Mutating an antibody Fv against a DUF2922 protein from Abiotrophia

A site that mixes oily side chains with charged ones poses a chemical problem: a binder must cover the former without burying the latter unpartnered. Here that site belongs to a DUF2922 domain-containing protein from Abiotrophia, possibly represented by just one domain. Every structure is modelled, and every verdict on binding comes from computation, not measurement.

Target: MTNLYYFEELPEEAQKMAVAFFQDQMRDDPVGYDLSQAEAEIMAGHYLLDVCGHPVLHISDHKKRTAPVALGRKS

Starting Fv: VH: DVQLQESGPGLVKPSQSLSLTCTVTGYISRKNYDFNWIRQFPGNELEWMGYIDYDGDTDYNPSLKSRISITRDTSKNQFFLQLNPVTTEDTATYYCARENQFFLIFFYWGQGTLVTVSA VL: DIKMTQSPSLMSASPGEKVTMTCSASSSIGYVYWYQQKPRSSPKPWIYLTPILASGVPARFSGSGSGTSYSLTISSMEAEDAATYYCQQAYSDSRTFGAGTKLEIK

Computed backbone of the complex, before any changes:
């Protein structure tokens, strides 16, 4: 069972991991764009994250309380 | 560089089936990519039709759910749209588009293919 | 299910003018997406998750809003900004687009 957190609730180390995750996802896309620190924080703010800072559930899906959509909610 | 290209017949008769292919080049298969079909009507209105994900799971616009099928051939990086039966109201430019599941935006679109449904 | 209403349908602006167009959702959403489309071209990703500019989008563009009301702003109009702009929600299970705002250079 994984507890879920808003970005602001995470300790600093997990916040850094969340930022790095979104920066890596954007670089990994062929577009090759590097998100700034601020942009990556905006991205992270749209998710509930695990204690390590990995996105688990999009906030819109949490509020709707249904099975995860295929986007970002599975492995 | 990722490129998407739609192909298929440009003219289809009412009550028949519309079949289109999206061929993707420069693509590395990844769990975070979803492939979508989107159409644009002659009045420029855009309609999302549905997607297929990495695992082959689909989700469709409820308005099309009884008529639409999206499938793929992973060995060829091809994605297929079938809409059956069609009416003249299905006349549109059809796009395939790749979505990154974390950013939820269609970063890459094909050039589009016009399909006219006419008797 | 969620309808996206864009206003105005058509507008024009002179070079250097500030441009603001709006996108309203029929129910509260968390964020909005914007696409730019020029004639005979496919839509291009422009702004996502409300304020984040897509790669290559000039800094004169910005996005803002929350709940049911969102906007796209150009701080200083350039000729190349003439296009149709579509807003889109992906907050619900389906995606819906606005009807577009056509922006012309004057």
């Amino acid at each position: 069972m994984t507890n879920l957190y808003y970005f602001e609730e995470l300790p600093e180390e997990a916040q850094k991991m969340a930022v790095a995750f979104f920066q890596d996802q954007m670089r990994d896309d062929p577009v090759g764009y590097d998100l700034s620190q601020a942009e990556a924080e905006i991205m992270a703010g749209h998710y509930l994250l695990d204690v390590c800072g990995h996105p688990v559930l999009h906030i819109s899906d949490h509020k709707k309380r249904t099975a995860p959509v295929a986007l970002g909610r599975k492995s | 560089d990722v490129q998407l290209q739609e192909s298929g017949p440009g003219l289809v008769k009412p009550s028949q089936s519309l079949s289109l292919t999206c061929t993707v080049t420069g693509y590395i298969s990844r769990k975070n990519y979803d492939f979508n079909w989107i159409r644009q009507f002659p009045g420029n209105e855009l309609e999302w039709m549905g997607y297929i994900d990495y695992d082959g799971d689909t989700d469709y616009n409820p308005s099309l759910k009884s008529r639409i099928s999206i499938t793929r051939d992973t060995s060829k990086n091809q994605f297929f749209l079938q809409l059956n039966p069609v009416t003249t109201e299905d006349t549109a430019t059809y796009y395939c588009a790749r979505e990154n599941q974390f950013f939820l935006i269609f970063f890459y679109w094909g050039q589009g293919t016009l399909v006219t449904v006419s008797a | 299910d969620i309808k996206m209403t864009q206003s105005p349908s058509l507008m024009s602006a002179s070079p250097g003018e500030k441009v603001t167009m709006t996108c309203s959702a029929s129910s509260s959403i968390g964020y909005v997406y914007w696409y730019q489309q020029k004639p005979r071209s496919s839509p291009k990703p422009w702004i996502y998750l409300t304020p984040i500019l897509a790669s290559g989008v000039p800094a004169r563009f910005s996005g803002s809003g929350s709940g049911t009301s969102y906007s796209l702003t150009i701080s200083s109009m350039e000729a190349e900004d003439a296009a149709t702009y579509y807003c889109q929600q992906a907050y619900s299970d389906s995606r819906t687009f606005g009807a577009g705002t056509k922006l012309e250079i004057k």

Numbering runs sequentially along each chain, without an antibody scheme. The starting Fv, our initial lead, has no reliable pose, so its contacts are unknown.

1. We begin with glutamate in place of heavy Asp34 (CDR-H1), and threonine and asparagine in place of light Tyr91 and Ser92 (CDR-L3). This form is predicted to perform on a par with the current lead. Its pose remains uncertain, and the lead stays.

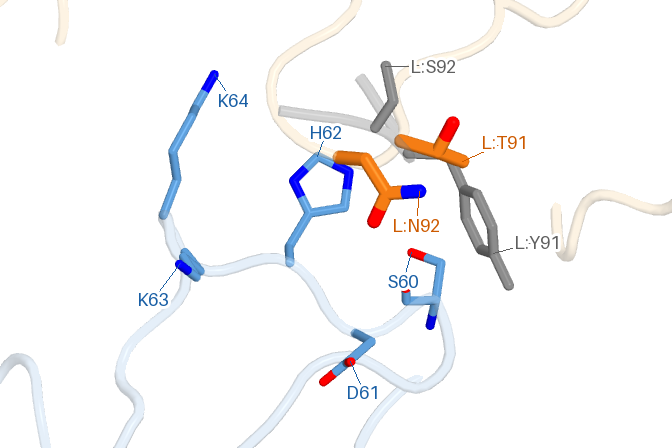
Light Thr91 and Asn92 with target residues Ser60 to Lys64, showing old side chains in gray, new ones in orange and the target in blue. These views use one predicted model apiece and draw its polar contacts as dashes; the discussion ignores those that don't recur across predictions.

2. Next come threonine, aspartate and isoleucine in place of light Tyr91, Ser92 and Arg95, all in CDR-L3. This binder is expected to engage the target about as tightly as the current lead. Making the loop more acidic yields no dependable pose, and the mutations are dropped.

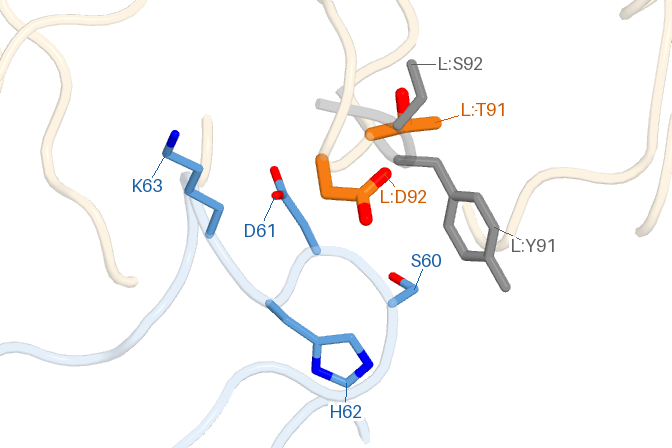
Light Thr91 and Asp92 with target residues Ser60 to Lys63, the old binder overlaid on the new pose.

3. This step puts leucine in place of heavy Glu99 (CDR-H3), and asparagine and isoleucine in place of light Ser92 and Arg95. Predicted binding is about the same. Trading charges for hydrophobic groups leaves the pose unresolved, so the lead stays.

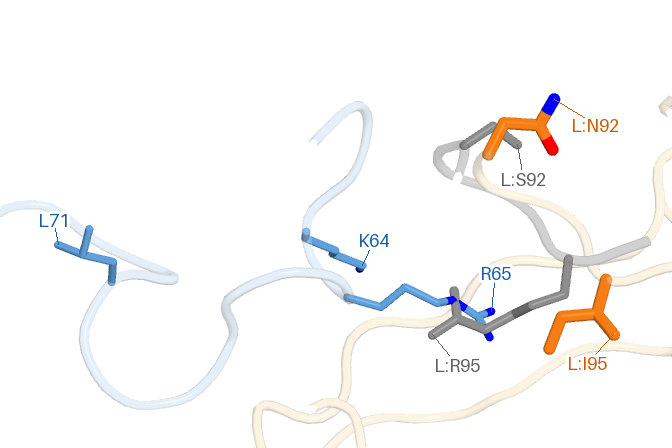
Light Asn92 and Ile95 with target Lys64, Arg65 and Leu71.

4. We try tyrosine and arginine in place of heavy Arg30 and Lys31 (CDR-H1), with arginine in place of light framework Tyr48. The result is near parity in predicted affinity. With still no trustworthy contacts to interpret, we keep the starting Fv.

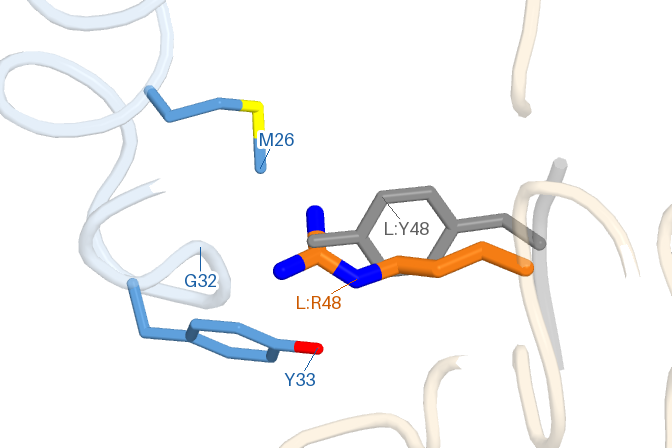
Light Arg48 with target Met26, Gly32 and Tyr33, the old binder overlaid on the new pose.

5. Now we put arginine in place of heavy Leu104 (CDR-H3) and threonine in place of light Tyr91. This form is predicted to outperform the current lead and replaces it. A defined pose appears: Arg104 lies against target His58, hydrogen-bonds to Ser60 and forms a salt bridge with Asp61, while Thr91 only grazes the last two. A long cation plausibly anchors the loop at this polar patch, although neither mutation is tested alone.

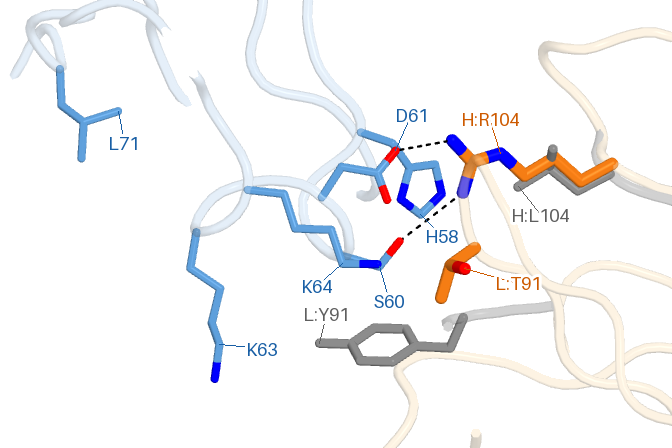
Heavy Arg104 and light Thr91 with target His58, Ser60 and Asp61.

6. Here we put tyrosine in place of heavy Phe102, and alanine and isoleucine in place of light Tyr31 and Arg95. Phe102 nestles among target Phe21, Phe22, Gln25, Tyr47 and Pro55. Tyr31 touches target His46 and hydrogen-bonds to His58, while Arg95 has no lasting contact. The new binder is predicted to hold the target more tightly and becomes the lead. Tyr102 keeps the same neighbours and the backbone hydrogen bond to target Tyr47, Ala31 only brushes His46, and Ile95 stays clear. The pose shifts and sheds other interactions, so the contacts do not explain the gain.

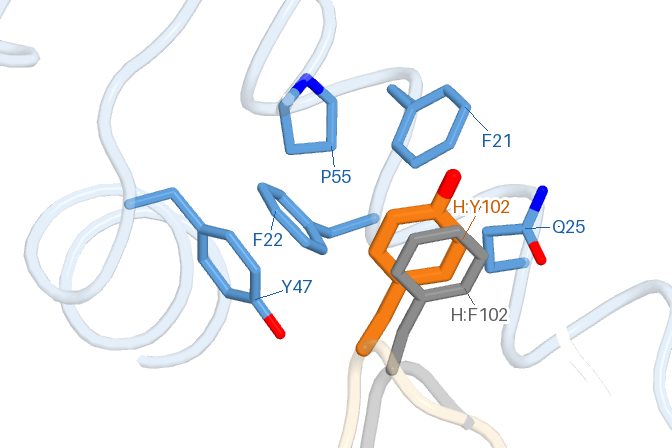
Heavy Tyr102 with target Phe21, Phe22, Gln25, Tyr47 and Pro55.

7. We put isoleucine in place of heavy Tyr102, in that aromatic cluster, and aspartate in place of light Tyr48, which skims target Met26, Tyr33, Leu35 and Met43. Predicted binding is weaker, and the lead stays. Ile102 still meets target Phe21 and Phe22 but loses packing against Gln25, Tyr47 and Pro55. Asp48 brings a charge near the methionines. Either the missing ring or the poorly partnered acid could be responsible.

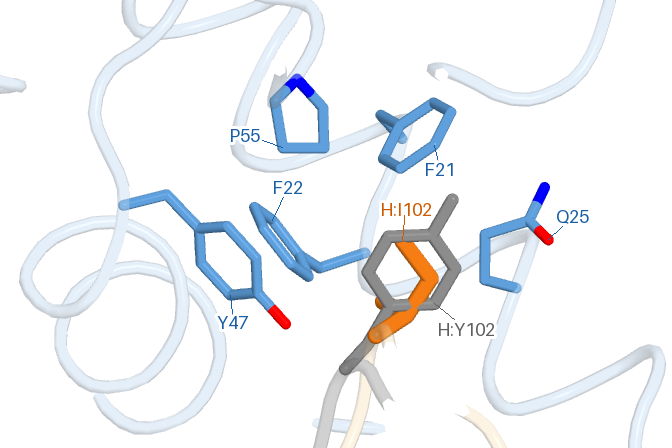
Heavy Ile102 with target Phe21, Phe22, Gln25, Tyr47 and Pro55.

8. This step has histidine in place of heavy Gln101 and arginine in place of light Tyr33, which lightly touch target Tyr47 and His58, respectively. Predicted affinity falls, and both are discarded. His101 reaches target Arg73 and the backbone of Lys74, while Arg33 finds no partner. Heavy Arg104 loses its hold on target His58 and Asp61, which may outweigh the new contacts.

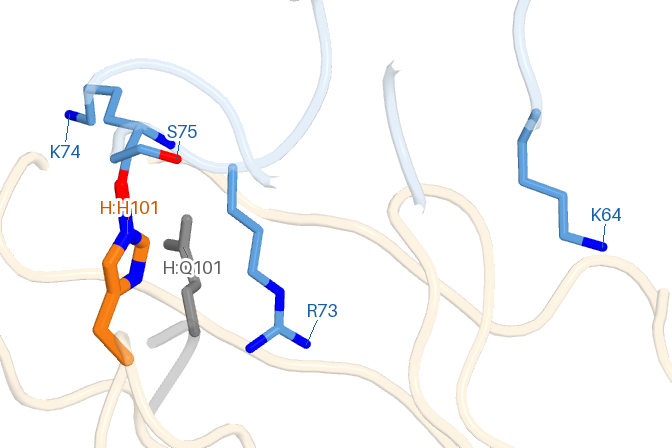
Heavy His101 with target Arg73, Lys74 and Ser75.

9. Next is asparagine in place of heavy Asp59 (CDR-H2), which has no stable contact, and histidine in place of light Tyr33, at the edge of target His58. This form is predicted to perform worse than the current lead and is set aside. Neither new residue engages the target, and light Ser92 loses its backbone hydrogen bond to target Asp61. Both replacements of light Tyr33 accompany losses, hinting that it supports nearby loops.

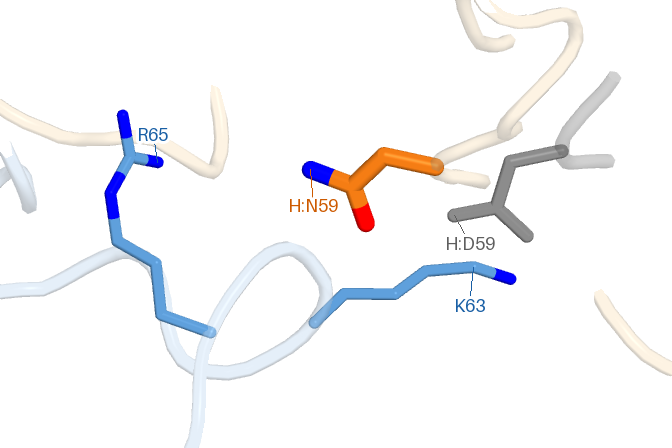
Heavy Asn59 with target Lys63 and Arg65.

10. We try aspartate in place of heavy Tyr51, which grazes target Arg65, and tryptophan in place of heavy Glu99, which has no regular partner. This binder is expected to engage about as tightly as the current lead, which we keep. Neither new side chain settles on the target. Gains around target Asp29 and Pro30 may offset packing lost at Tyr47 and Met26.

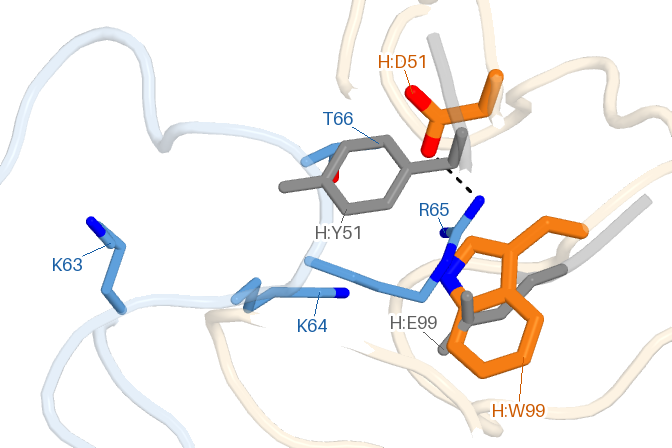
Heavy Asp51 and Trp99 with target residues Lys63 to Thr66.

11. Now comes methionine in place of heavy Tyr108 (CDR-H3) and leucine in place of light Ile52 (CDR-L2). Tyr108 hydrogen-bonds to target Asp29 and rests on Val31, while Ile52 lies against target Glu39 and Ile42. Predicted binding is far better, making this the lead. In a shifted pose, Met108 keeps the Val31 contact and heavy Asn100 takes up hydrogen bonding to Asp29. Heavy Phe107 also reaches target Val31, and light Leu52 and Tyr48 both pack against target Met43. The pair probably lets the hydrophobic surfaces fit more closely.

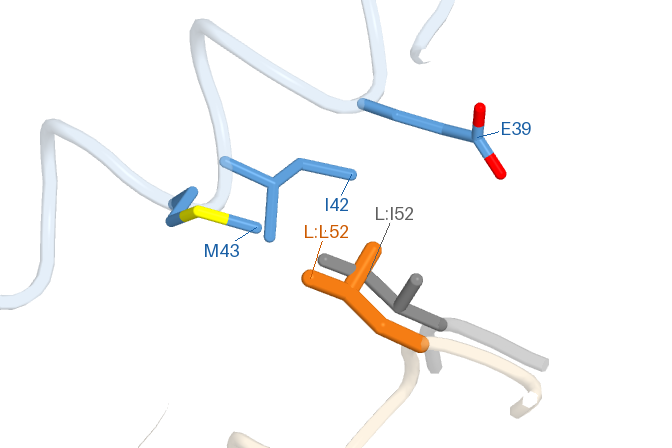
Light Leu52 with target Glu39, Ile42 and Met43.

12. We put histidine in place of light Gly30 (CDR-L1) and asparagine in place of light Ser92. Gly30 scarcely meets target His46 and Ser60, while Ser92 touches target Asp61 and bonds to it through the backbone. Predicted affinity rises, and both are carried forward. His30 packs against target Ile59, and Asn92 keeps the backbone bond while leaning on target Lys64. The larger side chains may extend the interface's rim. Asn92 came with no gain in steps 1 and 3, so any benefit probably depends on its context.

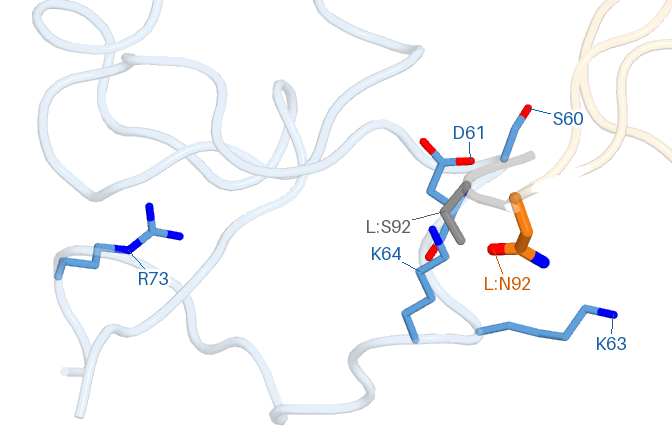
Light Asn92 with target Ser60, Asp61, Lys63 and Lys64.

13. This step puts aspartate in place of heavy Phe107, which covers target Met26, Asp29 and Val31, and tyrosine in place of heavy Met108, which also touches Val31. This form is predicted to perform far worse than the current lead and is discarded. Both new residues sit against target Pro30, with Asp107 close to the like-charged Asp29, and heavy Arg30 loses its salt bridge to target Asp28. Repulsion and lost hydrophobic cover are likely contributors.

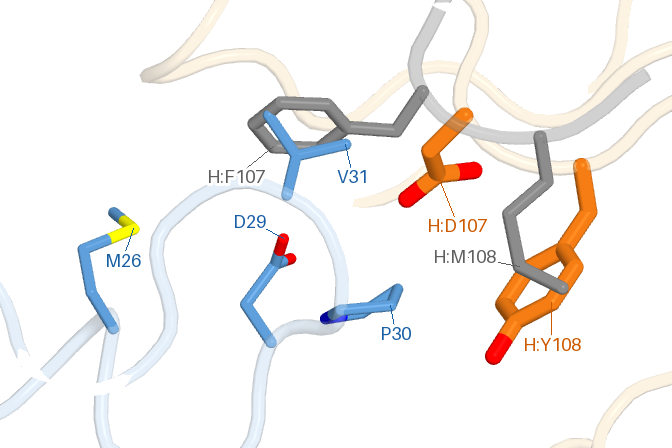
Heavy Asp107 and Tyr108 with target Met26, Asp29, Pro30 and Val31.

14. We pair tyrosine in place of heavy Met108, on target Val31, with valine in place of the noncontacting heavy Glu99. This binder is expected to engage less tightly, so the lead stays. Val99 remains unengaged. Tyr108 hydrogen-bonds to target Asp29 and the Val31 backbone, but heavy Asn100 loses its bond to Asp29. New hydrogen bonds may bring little when they displace an existing one.

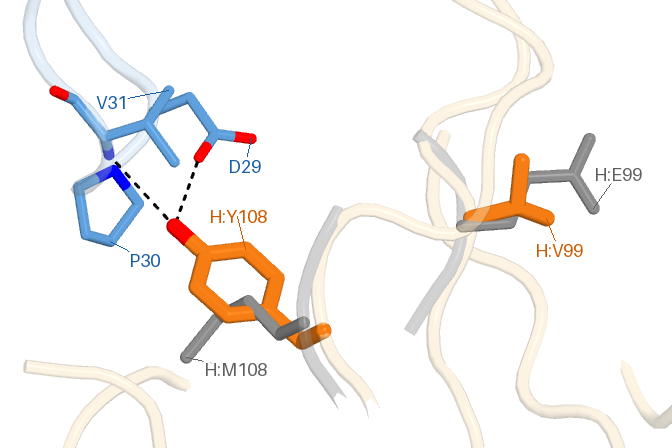
Heavy Tyr108 and Val99 with target Asp29, Pro30 and Val31.

15. Next is aspartate in place of heavy Phe107, over target Met26, Asp29 and Val31, with arginine in place of light Ala90, which brushes target Ser60. Predicted binding is worse, and neither is kept. Arg90 still only brushes Ser60. Asp107 retains Val31 but loses Met26 and again approaches Asp29, strengthening the inference that an acid is unsuitable here.

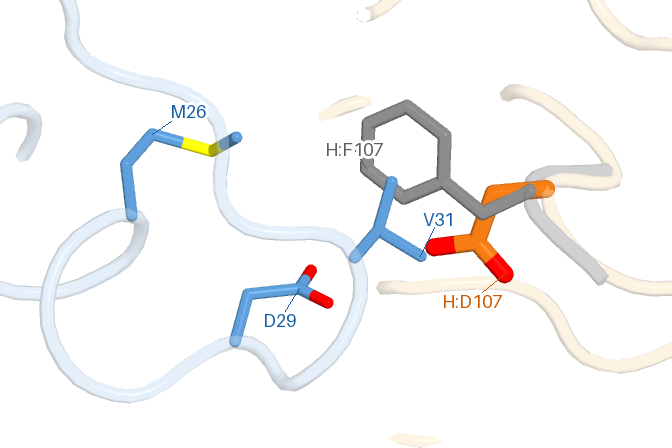
Heavy Asp107 with target Met26, Asp29 and Val31.

16. We put phenylalanine and serine in place of heavy Ser29 and Lys31, neither in steady contact, and tyrosine in place of heavy Met108, on target Val31. Predicted affinity drops, and the lead stays. Phe29 and Ser31 find no partners. Tyr108 hydrogen-bonds to target Asp29 and the Val31 backbone but no longer packs on Val31. Every return to tyrosine accompanies a loss, suggesting that methionine fits better, though other mutations always come with it.

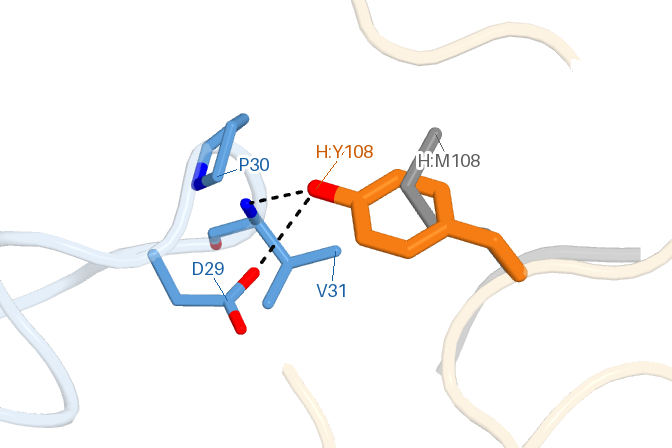
Heavy Tyr108 with target Asp29, Pro30 and Val31.

The best design is the lead from step 12, with a confidently modelled interface and far better predicted binding than the start. It carries heavy Tyr102, Arg104 and Met108, and light His30, Ala31, Leu52, Thr91, Asn92 and Ile95.

Final Fv: VH: DVQLQESGPGLVKPSQSLSLTCTVTGYISRKNYDFNWIRQFPGNELEWMGYIDYDGDTDYNPSLKSRISITRDTSKNQFFLQLNPVTTEDTATYYCARENQYFRIFFMWGQGTLVTVSA VL: DIKMTQSPSLMSASPGEKVTMTCSASSSIHAVYWYQQKPRSSPKPWIYLTPLLASGVPARFSGSGSGTSYSLTISSMEAEDAATYYCQQATNDSITFGAGTKLEIK

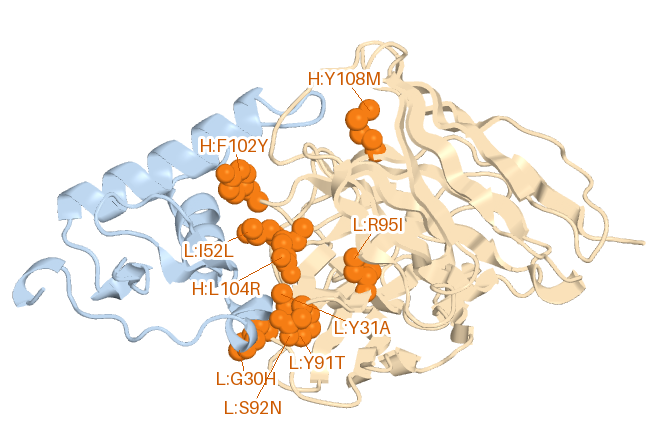
The whole final complex, with the target pale blue, the binder pale orange and side chains that differ from the start as orange spheres.

For this target, the predictions favor a hydrophobic centre. That means an aromatic ring at heavy 102 against target Phe21, Phe22 and Pro55, phenylalanines at heavy 103 and 107 over target Met26, and flexible methionine at heavy 108 on target Val31. Light Tyr48, Leu49 and Leu52 cover the helix bearing target Ile42 and Met43, and light His30 adds packing on target Ile59.

Around that centre, they favor complementary charges: heavy Arg104 with target Asp61, heavy Arg30 with target Asp28, heavy Arg98 (aided by neutral Asn100) with target Asp29, and light Asp93 with target Lys64. With the caution that no mutation is tested alone, they disfavor acids at heavy 107 or light 48, losing the ring at heavy 102, replacing light Tyr33, and trading snug packing at heavy 108 for hydrogen bonds.